# Mutating a minibinder against a Synergistales methyl-accepting transducer protein

The target is a methyl-accepting transducer domain-containing protein from Synergistales, possibly just one domain of it.

Target sequence: MYTSQQEQSRDVFDPPGALDASGERTLQVRQAASSVGTALTSVLSRIGDFRTFTRSVGAIASKTQALAINAAIEAAKAGEAGRGFSVIAREINDLSTRSKEASREIAATIEEVEERLKTIQDDQQKARDHLFALLAGEGVRRQAPPSEETGGPS

Starting minibinder: MTLQERAEAIGEEALEFVAERSGEPDPDNAPKVEQDVKDYLALYAERFFEENPDASKEDIAELRTLLQKANAYVVDKYIN

Computed backbone of the complex, before any changes:
Amino acid sequence: MYTSQQEQSRDVFDPPGALDASGERTLQVRQAASSVGTALTSVLSRIGDFRTFTRSVGAIASKTQALAINAAIEAAKAGEAGRGFSVIAREINDLSTRSKEASREIAATIEEVEERLKTIQDDQQKARDHLFALLAGEGVRRQAPPSEETGGPS
Amino acid sequence: MTLQERAEAIGEEALEFVAERSGEPDPDNAPKVEQDVKDYLALYAERFFEENPDASKEDIAELRTLLQKANAYVVDKYIN
């Protein structure tokens, strides 16, 4: 519950750690909200890293496709002697096409996850703002009300 | 014709080849289309060397660029 300190300055009058049970709960709420915000920022940073990595894989797959076309040309130049190499070139193209598609699918998933995390981050900020306003409002009521309520500002 | 215009013509020929083998290209069959396009380009290269057995290194480099651009054209237009 809040501590009634209406006659004192709204400045700090006790050191940290001298909080009553109501002040302890307020601090725990603030710390949890801050922890969630920090975690969201960290995950969004990791998502950015995954996007960069996925883009690199896609670029490698595209370059591999270009090499496969070049390999097909070299196989054609060799005529009959190049038929085995032509088969290998075709297999390389198939693998690179499948890799490029996998990279696109991962990128799309990353986009969806990032968008969801940004929404959660916005919602968490709004919830934090409402909680801080509520806690500040409880402190104001304890300064004026005729009924016995305890607590302090957050 | 510019090199790009020649490449686009080859790309359109590749798409006709694909249509004869697999039906009209669309995004739902992109992997099959990409492979069929590569098959056509390989056939194009085989014909090129049959018709030009004395092709210079410069001619082959031009062929390489031409077929790479043709593939990119098709991918941009019908697969991506």

All structures and binding effects described here are inferred by computation, not measured.

## Step 1: E34K, F49I and Q68I

In the starting binder, E34 hydrogen-bonds to target Q65 and rests against T97, while F49 lies across target I73, A76 and K77. Binder Q68 touches target A66 and I69 and hydrogen-bonds to N70 and the A66 backbone.

The predicted consequence of E34K, F49I and Q68I together is greatly weakened binding. No reliable bound arrangement emerges. The set reverses a charge, removes an aromatic ring and replaces a hydrogen-bonding amide with hydrocarbon, and any of these could be responsible. The starting design remains the current lead.

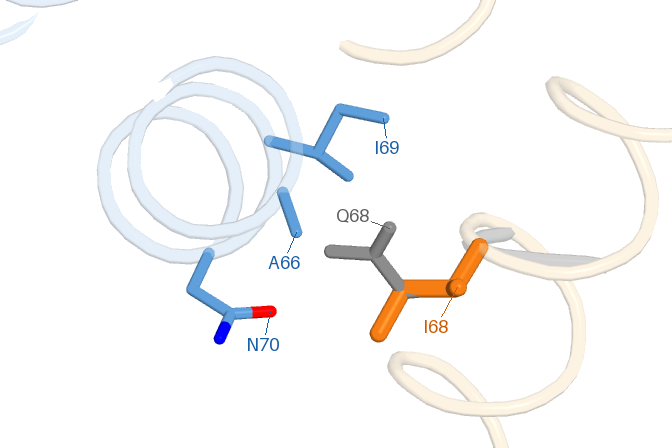
Q68I, overlaid on the starting pose near target A66, I69 and N70, with the old side chain gray, the new one orange and target residues blue. Here and below, any dashes link polar atoms that lie close in one sampled model; the description keeps to bonds found in a majority of the models.

## Step 2: N29D, P31D and K38L

Binder N29 sits in a loop and has no lasting contact with the target. In helix 2, P31 touches target E101, and K38 lies against target I69 and N93.

My read on N29D, P31D and K38L is a probable gain in affinity. D29 stays clear of the target, and D31 touches target T97 while coming close to the like-charged D94. L38 keeps target I69 and N93 and adds R90. Elsewhere, binder E34 gains a salt bridge to target K100, binder Q35 a hydrogen bond to the target's R90 backbone, and binder N71 one to target Q65.

Leucine plausibly suits this spot because it covers an isoleucine without placing a positive charge beside an arginine, although the three mutations cannot be credited separately. All are carried into the current lead.

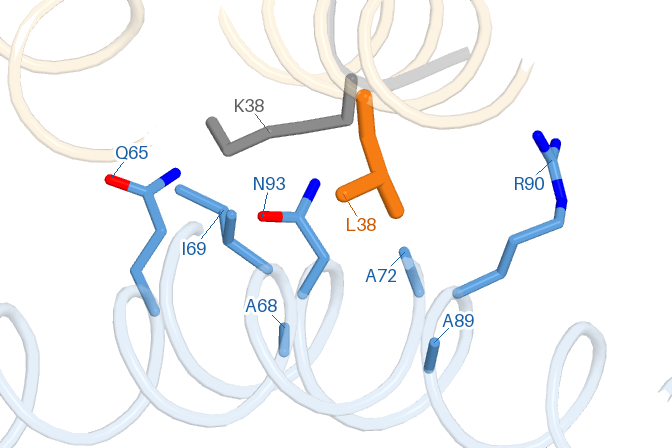
K38L among target Q65, A68, I69, A72, A89, R90 and N93.

## Step 3: A42S

Binder A42, in helix 2, only grazes target A72 and A76.

It seems that A42S, placed in the current lead, is inconsequential for predicted binding. Serine brushes the same residues. Its hydroxyl is apparently small enough to fit but finds no hydrogen-bonding partner on the target. The lead keeps alanine.

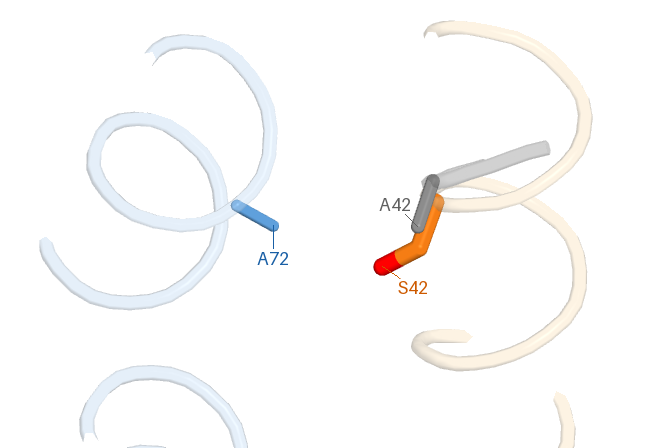
A42S beside target A72.

## Step 4: Q68N

Binder Q68, in helix 3, rests on target A66 and I69, with hydrogen bonds to N70 and the A66 backbone.

If Q68N were made, binding would probably be about the same. The shorter amide still touches target A66 and I69 and bonds to N70, but gives up the backbone hydrogen bond. That bond therefore looks dispensable when the other contacts survive. Q68 stays.

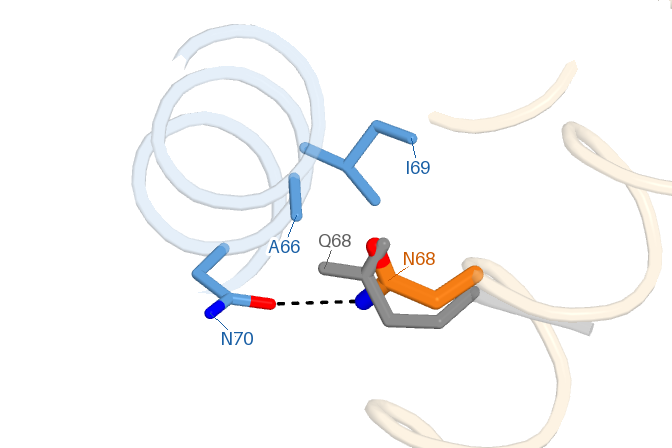
Q68N with target A66, I69 and N70.

## Step 5: D39Y

Binder D39, in helix 2, forms a salt bridge with target R90.

The computed consequence of D39Y is severely weakened binding, and the complex can no longer be placed with confidence. Tyrosine removes the negative charge that complements the arginine and adds a large ring. The lost ion pair is a likely cause, though crowding may contribute. The lead retains D39.

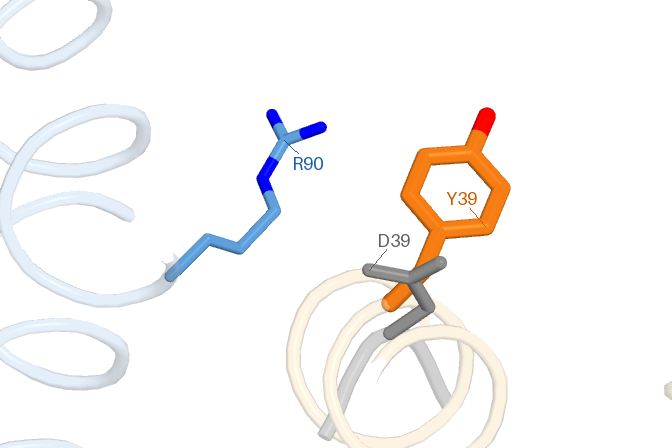
D39Y next to target R90.

## Step 6: A45G

The methyl group of binder A45, in helix 2, sits against target I73.

My read on A45G is that it probably costs a great deal of affinity. No dependable pose is found. Glycine has no side chain to meet the isoleucine, and its flexible backbone tends to destabilize helices. Either effect could explain why so small a deletion matters so much. A45 stays.

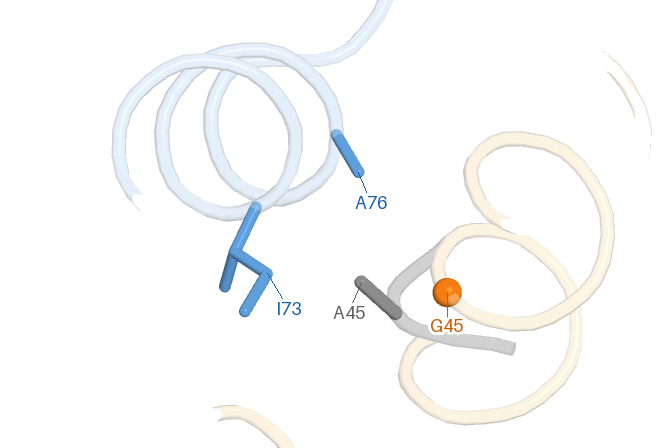
A45G near target I73 and A76.

## Step 7: A42V

This mutation returns to binder A42 and its faint contact with target A72 and A76.

In the current lead, A42V appears highly unfavorable to predicted binding. Valine grazes the same alanines and also target S86. Meanwhile, binder E34 loses its hydrogen bond to target Q65, and binder A45 loses touch with target I73. These losses elsewhere suggest that the branched side chain shifts the helix, in a space that accommodates only alanine or serine among the residues tried. The mutation is dropped.

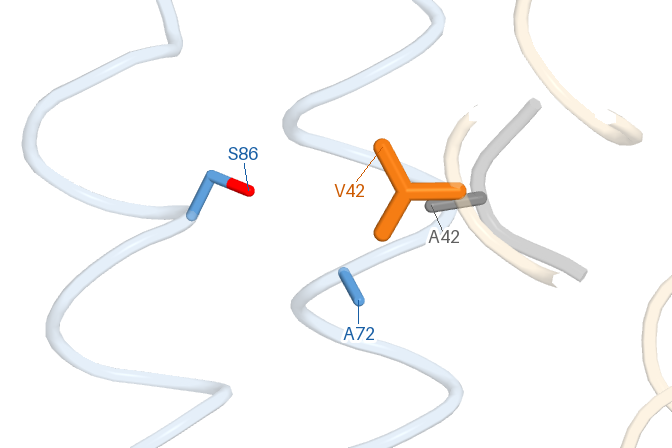
A42V with target A72 and S86.

## Step 8: A42D

Here aspartate replaces the same binder alanine, which lies just within reach of target A72 and A76.

If A42D were made, binding would probably be badly compromised. The variant has no convincing bound structure. Aspartate is larger than serine, and a carboxylate is costly to shield from water beside nonpolar residues. Together with valine, it suggests that a residue can make little contact and still have little room to grow. The lead keeps A42.

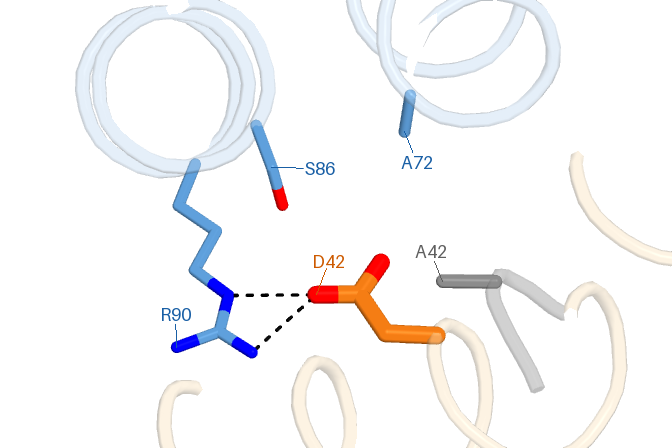
A42D near target A72, S86 and R90.

## Step 9: L38F

Binder L38 lies against target I69, R90 and N93.

The predicted consequence of L38F is strengthened binding. Phenylalanine keeps those partners and extends to target A68, A72 and A89. Binder Q35 also gains contact with target D94, including a hydrogen bond to its backbone, while binder D31 leaves target T97.

The target's short alanine side chains appear to leave a hydrophobic hollow that the ring fills more completely than leucine does. Because this is a single mutation, the gain can be assigned to position 38. F38 joins the current lead.

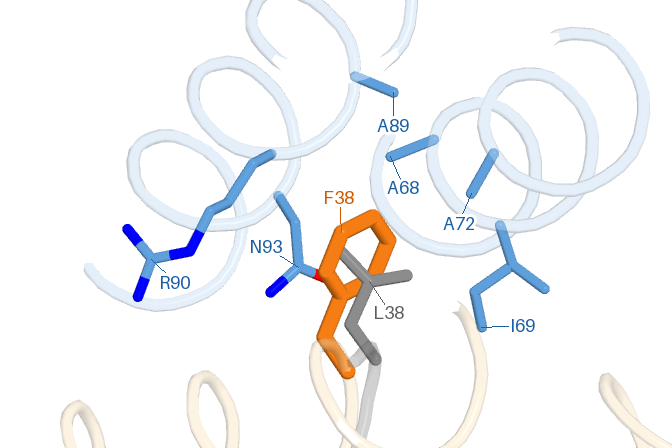
L38F among target A68, I69, A72, A89, R90 and N93.

## Step 10: A30Y, F49L and L67E

In helix 2, binder A30 skims target E101, and F49 covers target I73, A76 and K77. From helix 3, binder L67 also meets target I73.

My read on A30Y, F49L and L67E is a likely loss in affinity. Y30 only brushes target E101 and R104. L49 keeps target A76 and K77 but no longer reaches I73, which binder L63 now touches. E67 still contacts target I73, bringing a charge to a nonpolar surface. Poorer hydrophobic cover for that isoleucine is a reasonable explanation, though no single mutation is isolated. The lead is unchanged.

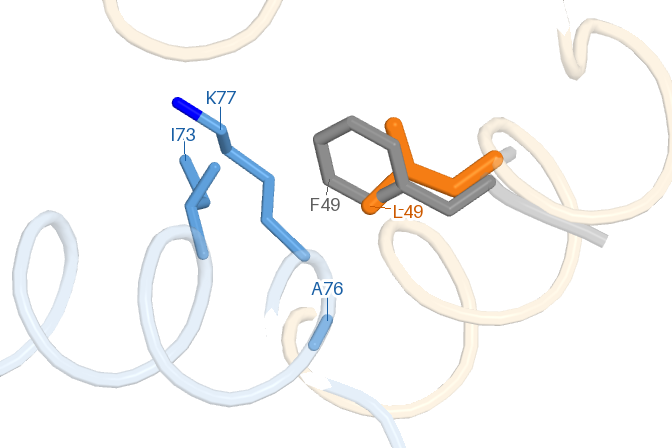
F49L with target I73, A76 and K77.

## Step 11: A30I, E34K and L63F

Binder A30 is marginally in touch with target E101, as is binder L63, in helix 3, with target I73. Binder E34 hydrogen-bonds to target Q65, touches T97 and forms salt bridges with K100 and R104.

It seems that A30I, E34K and L63F are jointly unfavorable to modelled binding. I30 makes no stable contact, F63 settles against target I73, and K34 trades the glutamate's partners for a salt bridge with target E101.

The wider interface rearranges. Binder N71, V75 and D76 gain contacts with target N93, T97 and K100, respectively, while binder Q35, A45 and I60 lose their links to the target's D94 backbone, I73 and K77. Reversing a charge beside the target's basic residues may drive this shift, but the other mutations could contribute. None is kept.

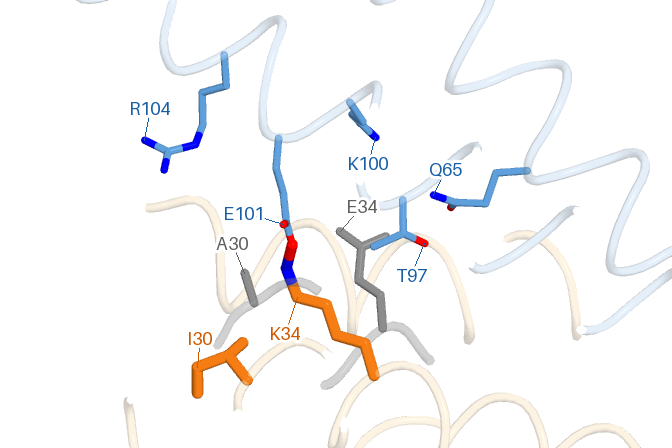
E34K and A30I near target Q65, T97, K100, E101 and R104.

## Step 12: E46L

Binder E46, in helix 2, rests against target A76.

With E46L, binding would probably be essentially untouched. Leucine makes the same contact and adds no other. An alanine offers no partner for a charge, so the carbon portion of either side chain presumably serves equally well. The lead retains E46.

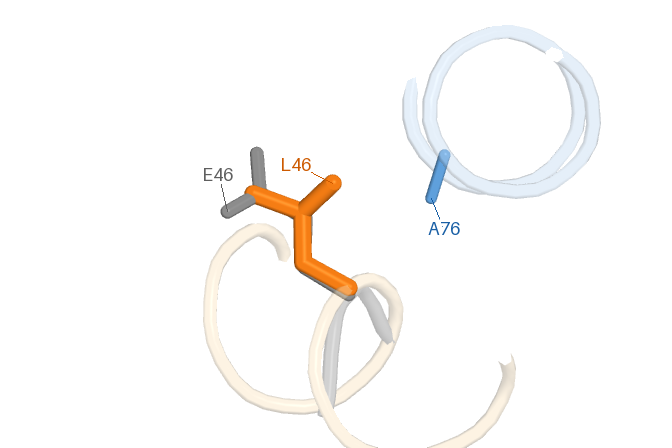
E46L beside target A76.

## Step 13: F38K, A42V and F49L

Binder F38 sits among target A68, I69, A72, A89, R90 and N93. Nearby, binder A42 grazes target A72, and binder F49 spans target I73, A76 and K77.

The expected consequence of F38K, A42V and F49L is much weaker binding, with no trustworthy pose. A42V was already very damaging alone in an earlier lead and may be enough to explain this. Removing both rings probably adds to the damage, but their share is unknown. The set is discarded.

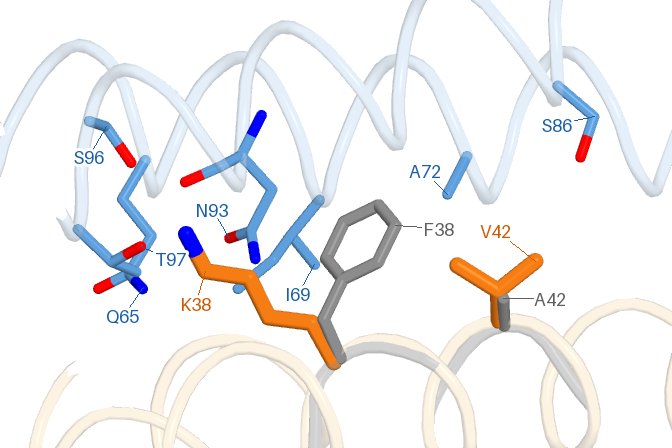
F38K and A42V, overlaid on the lead's pose near target Q65, I69, A72, S86, N93, S96 and T97.

## Step 14: R64Q

Binder R64, in helix 3, lies along target N70 and I73 and forms a salt bridge with E74.

My read on R64Q is that it probably makes no real difference to affinity. Glutamine preserves the contacts with target N70 and I73 but loses the salt bridge, and binder L63 closes on target I73. The ion pair may be worth little, as is common where water competes for charges, or the added packing may offset its loss. R64 stays.

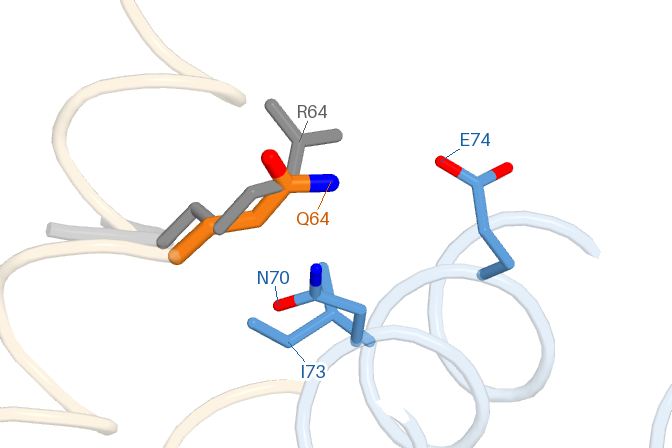
R64Q with target N70, I73 and E74.

## Step 15: F38T, R64F and L67I

Binder F38 occupies the hollow around target I69, A72 and A89. Binder R64 touches target N70 and I73 and pairs with E74, while binder L67 rests on target I73.

Placed in the current lead, F38T, R64F and L67I appear strongly unfavorable to predicted binding. No clear bound arrangement remains. Threonine is probably too small and polar to fill the hollow, while a rigid ring at 64 and altered branching at 67 could disturb the fit around target I73. These effects cannot be separated, and the lead is unchanged.

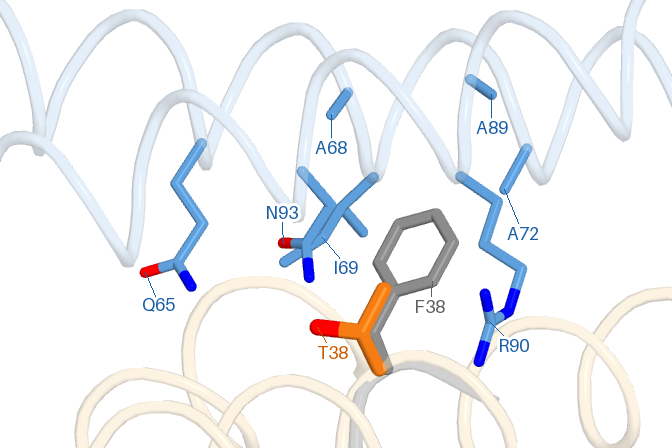
F38T, overlaid on the lead's pose among target Q65, A68, I69, A72, A89, R90 and N93.

## Step 16: L41V

Binder L41, in helix 2, makes only glancing contact with target I69.

If L41V were made, binding would probably be little affected. Valine skims the same residue, so trimming this side chain seems to remove little useful interface. The lead keeps L41.

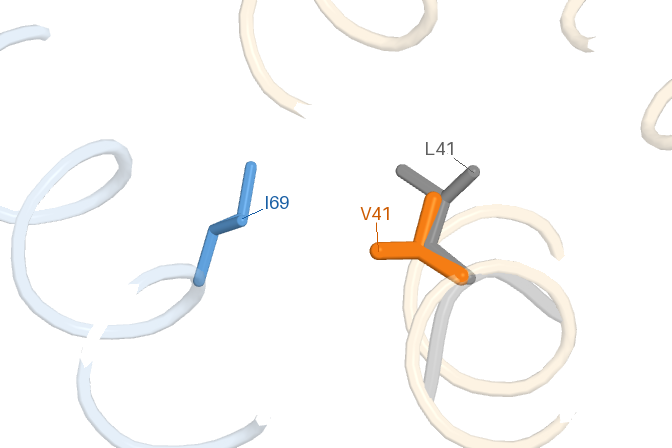
L41V near target I69.

## Step 17: A45V, F49M and R64K

Binder A45, F49 and R64 all touch target I73. F49 also covers target A76 and K77, while R64 contacts target N70 and pairs with E74.

The modelled consequence of A45V, F49M and R64K is weakened binding. V45 touches target I73 and A76, and K64 keeps the arginine's partners, including the salt bridge. M49 holds target A76 and K77 but misses I73, as leucine did. Binder L63 gains contact with target I73, and binder E46 loses target A76. The missing ring or extra bulk at 45 seems a likelier cause than the conservative lysine, though neither is tested alone. The set is not adopted.

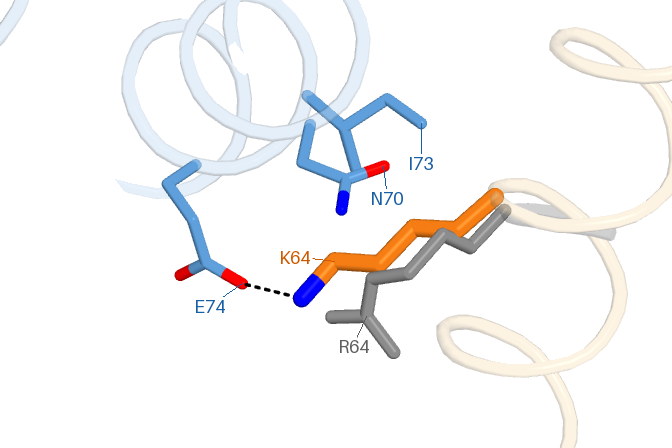
R64K with target N70, I73 and E74.

## What the predictions favor

The best design overall is the lead from step 9, which differs from the start by N29D, P31D and K38F and is predicted to bind far better.

Final minibinder: MTLQERAEAIGEEALEFVAERSGEPDPDDADKVEQDVFDYLALYAERFFEENPDASKEDIAELRTLLQKANAYVVDKYIN

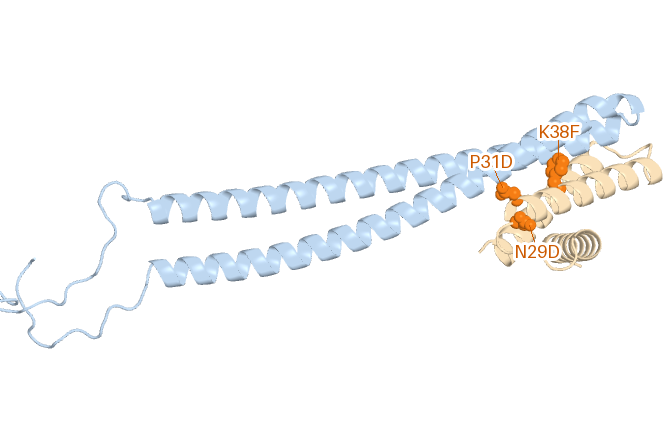
The whole final complex, with the target pale blue, the binder pale orange and side chains that differ from the start shown as orange spheres.

The predictions favor hydrophobic packing from binder helices 2 and 3 around target I69 and I73. The clearest preference is for phenylalanine at binder position 38, reaching target A68, A72 and A89. Around target I73, they favor keeping binder A45, F49 and L67, although the evidence for F49 and L67 comes only from combined mutations.

Acidic side chains suit the target's basic residues: binder D39 pairs with target R90, and binder E34 with target K100 and R104. Binder amides supply hydrogen bonds, from Q35 to target N93 and the backbone of R90 and D94, from Q68 to target N70, and from N71 to target Q65. Binder D29 and D31 are of unproven value, and D31 ends up near the like-charged target E101.

Binder position 42 needs to stay small, as alanine or serine. L41V, E46L, R64Q and Q68N are each tolerated without a predicted gain. The mutations most clearly to avoid are valine or aspartate at 42, glycine at 45 and tyrosine at 39. Lysine at 34 and the loss of either ring, at 38 or 49, also warrant caution, since every combination containing them is predicted to weaken binding.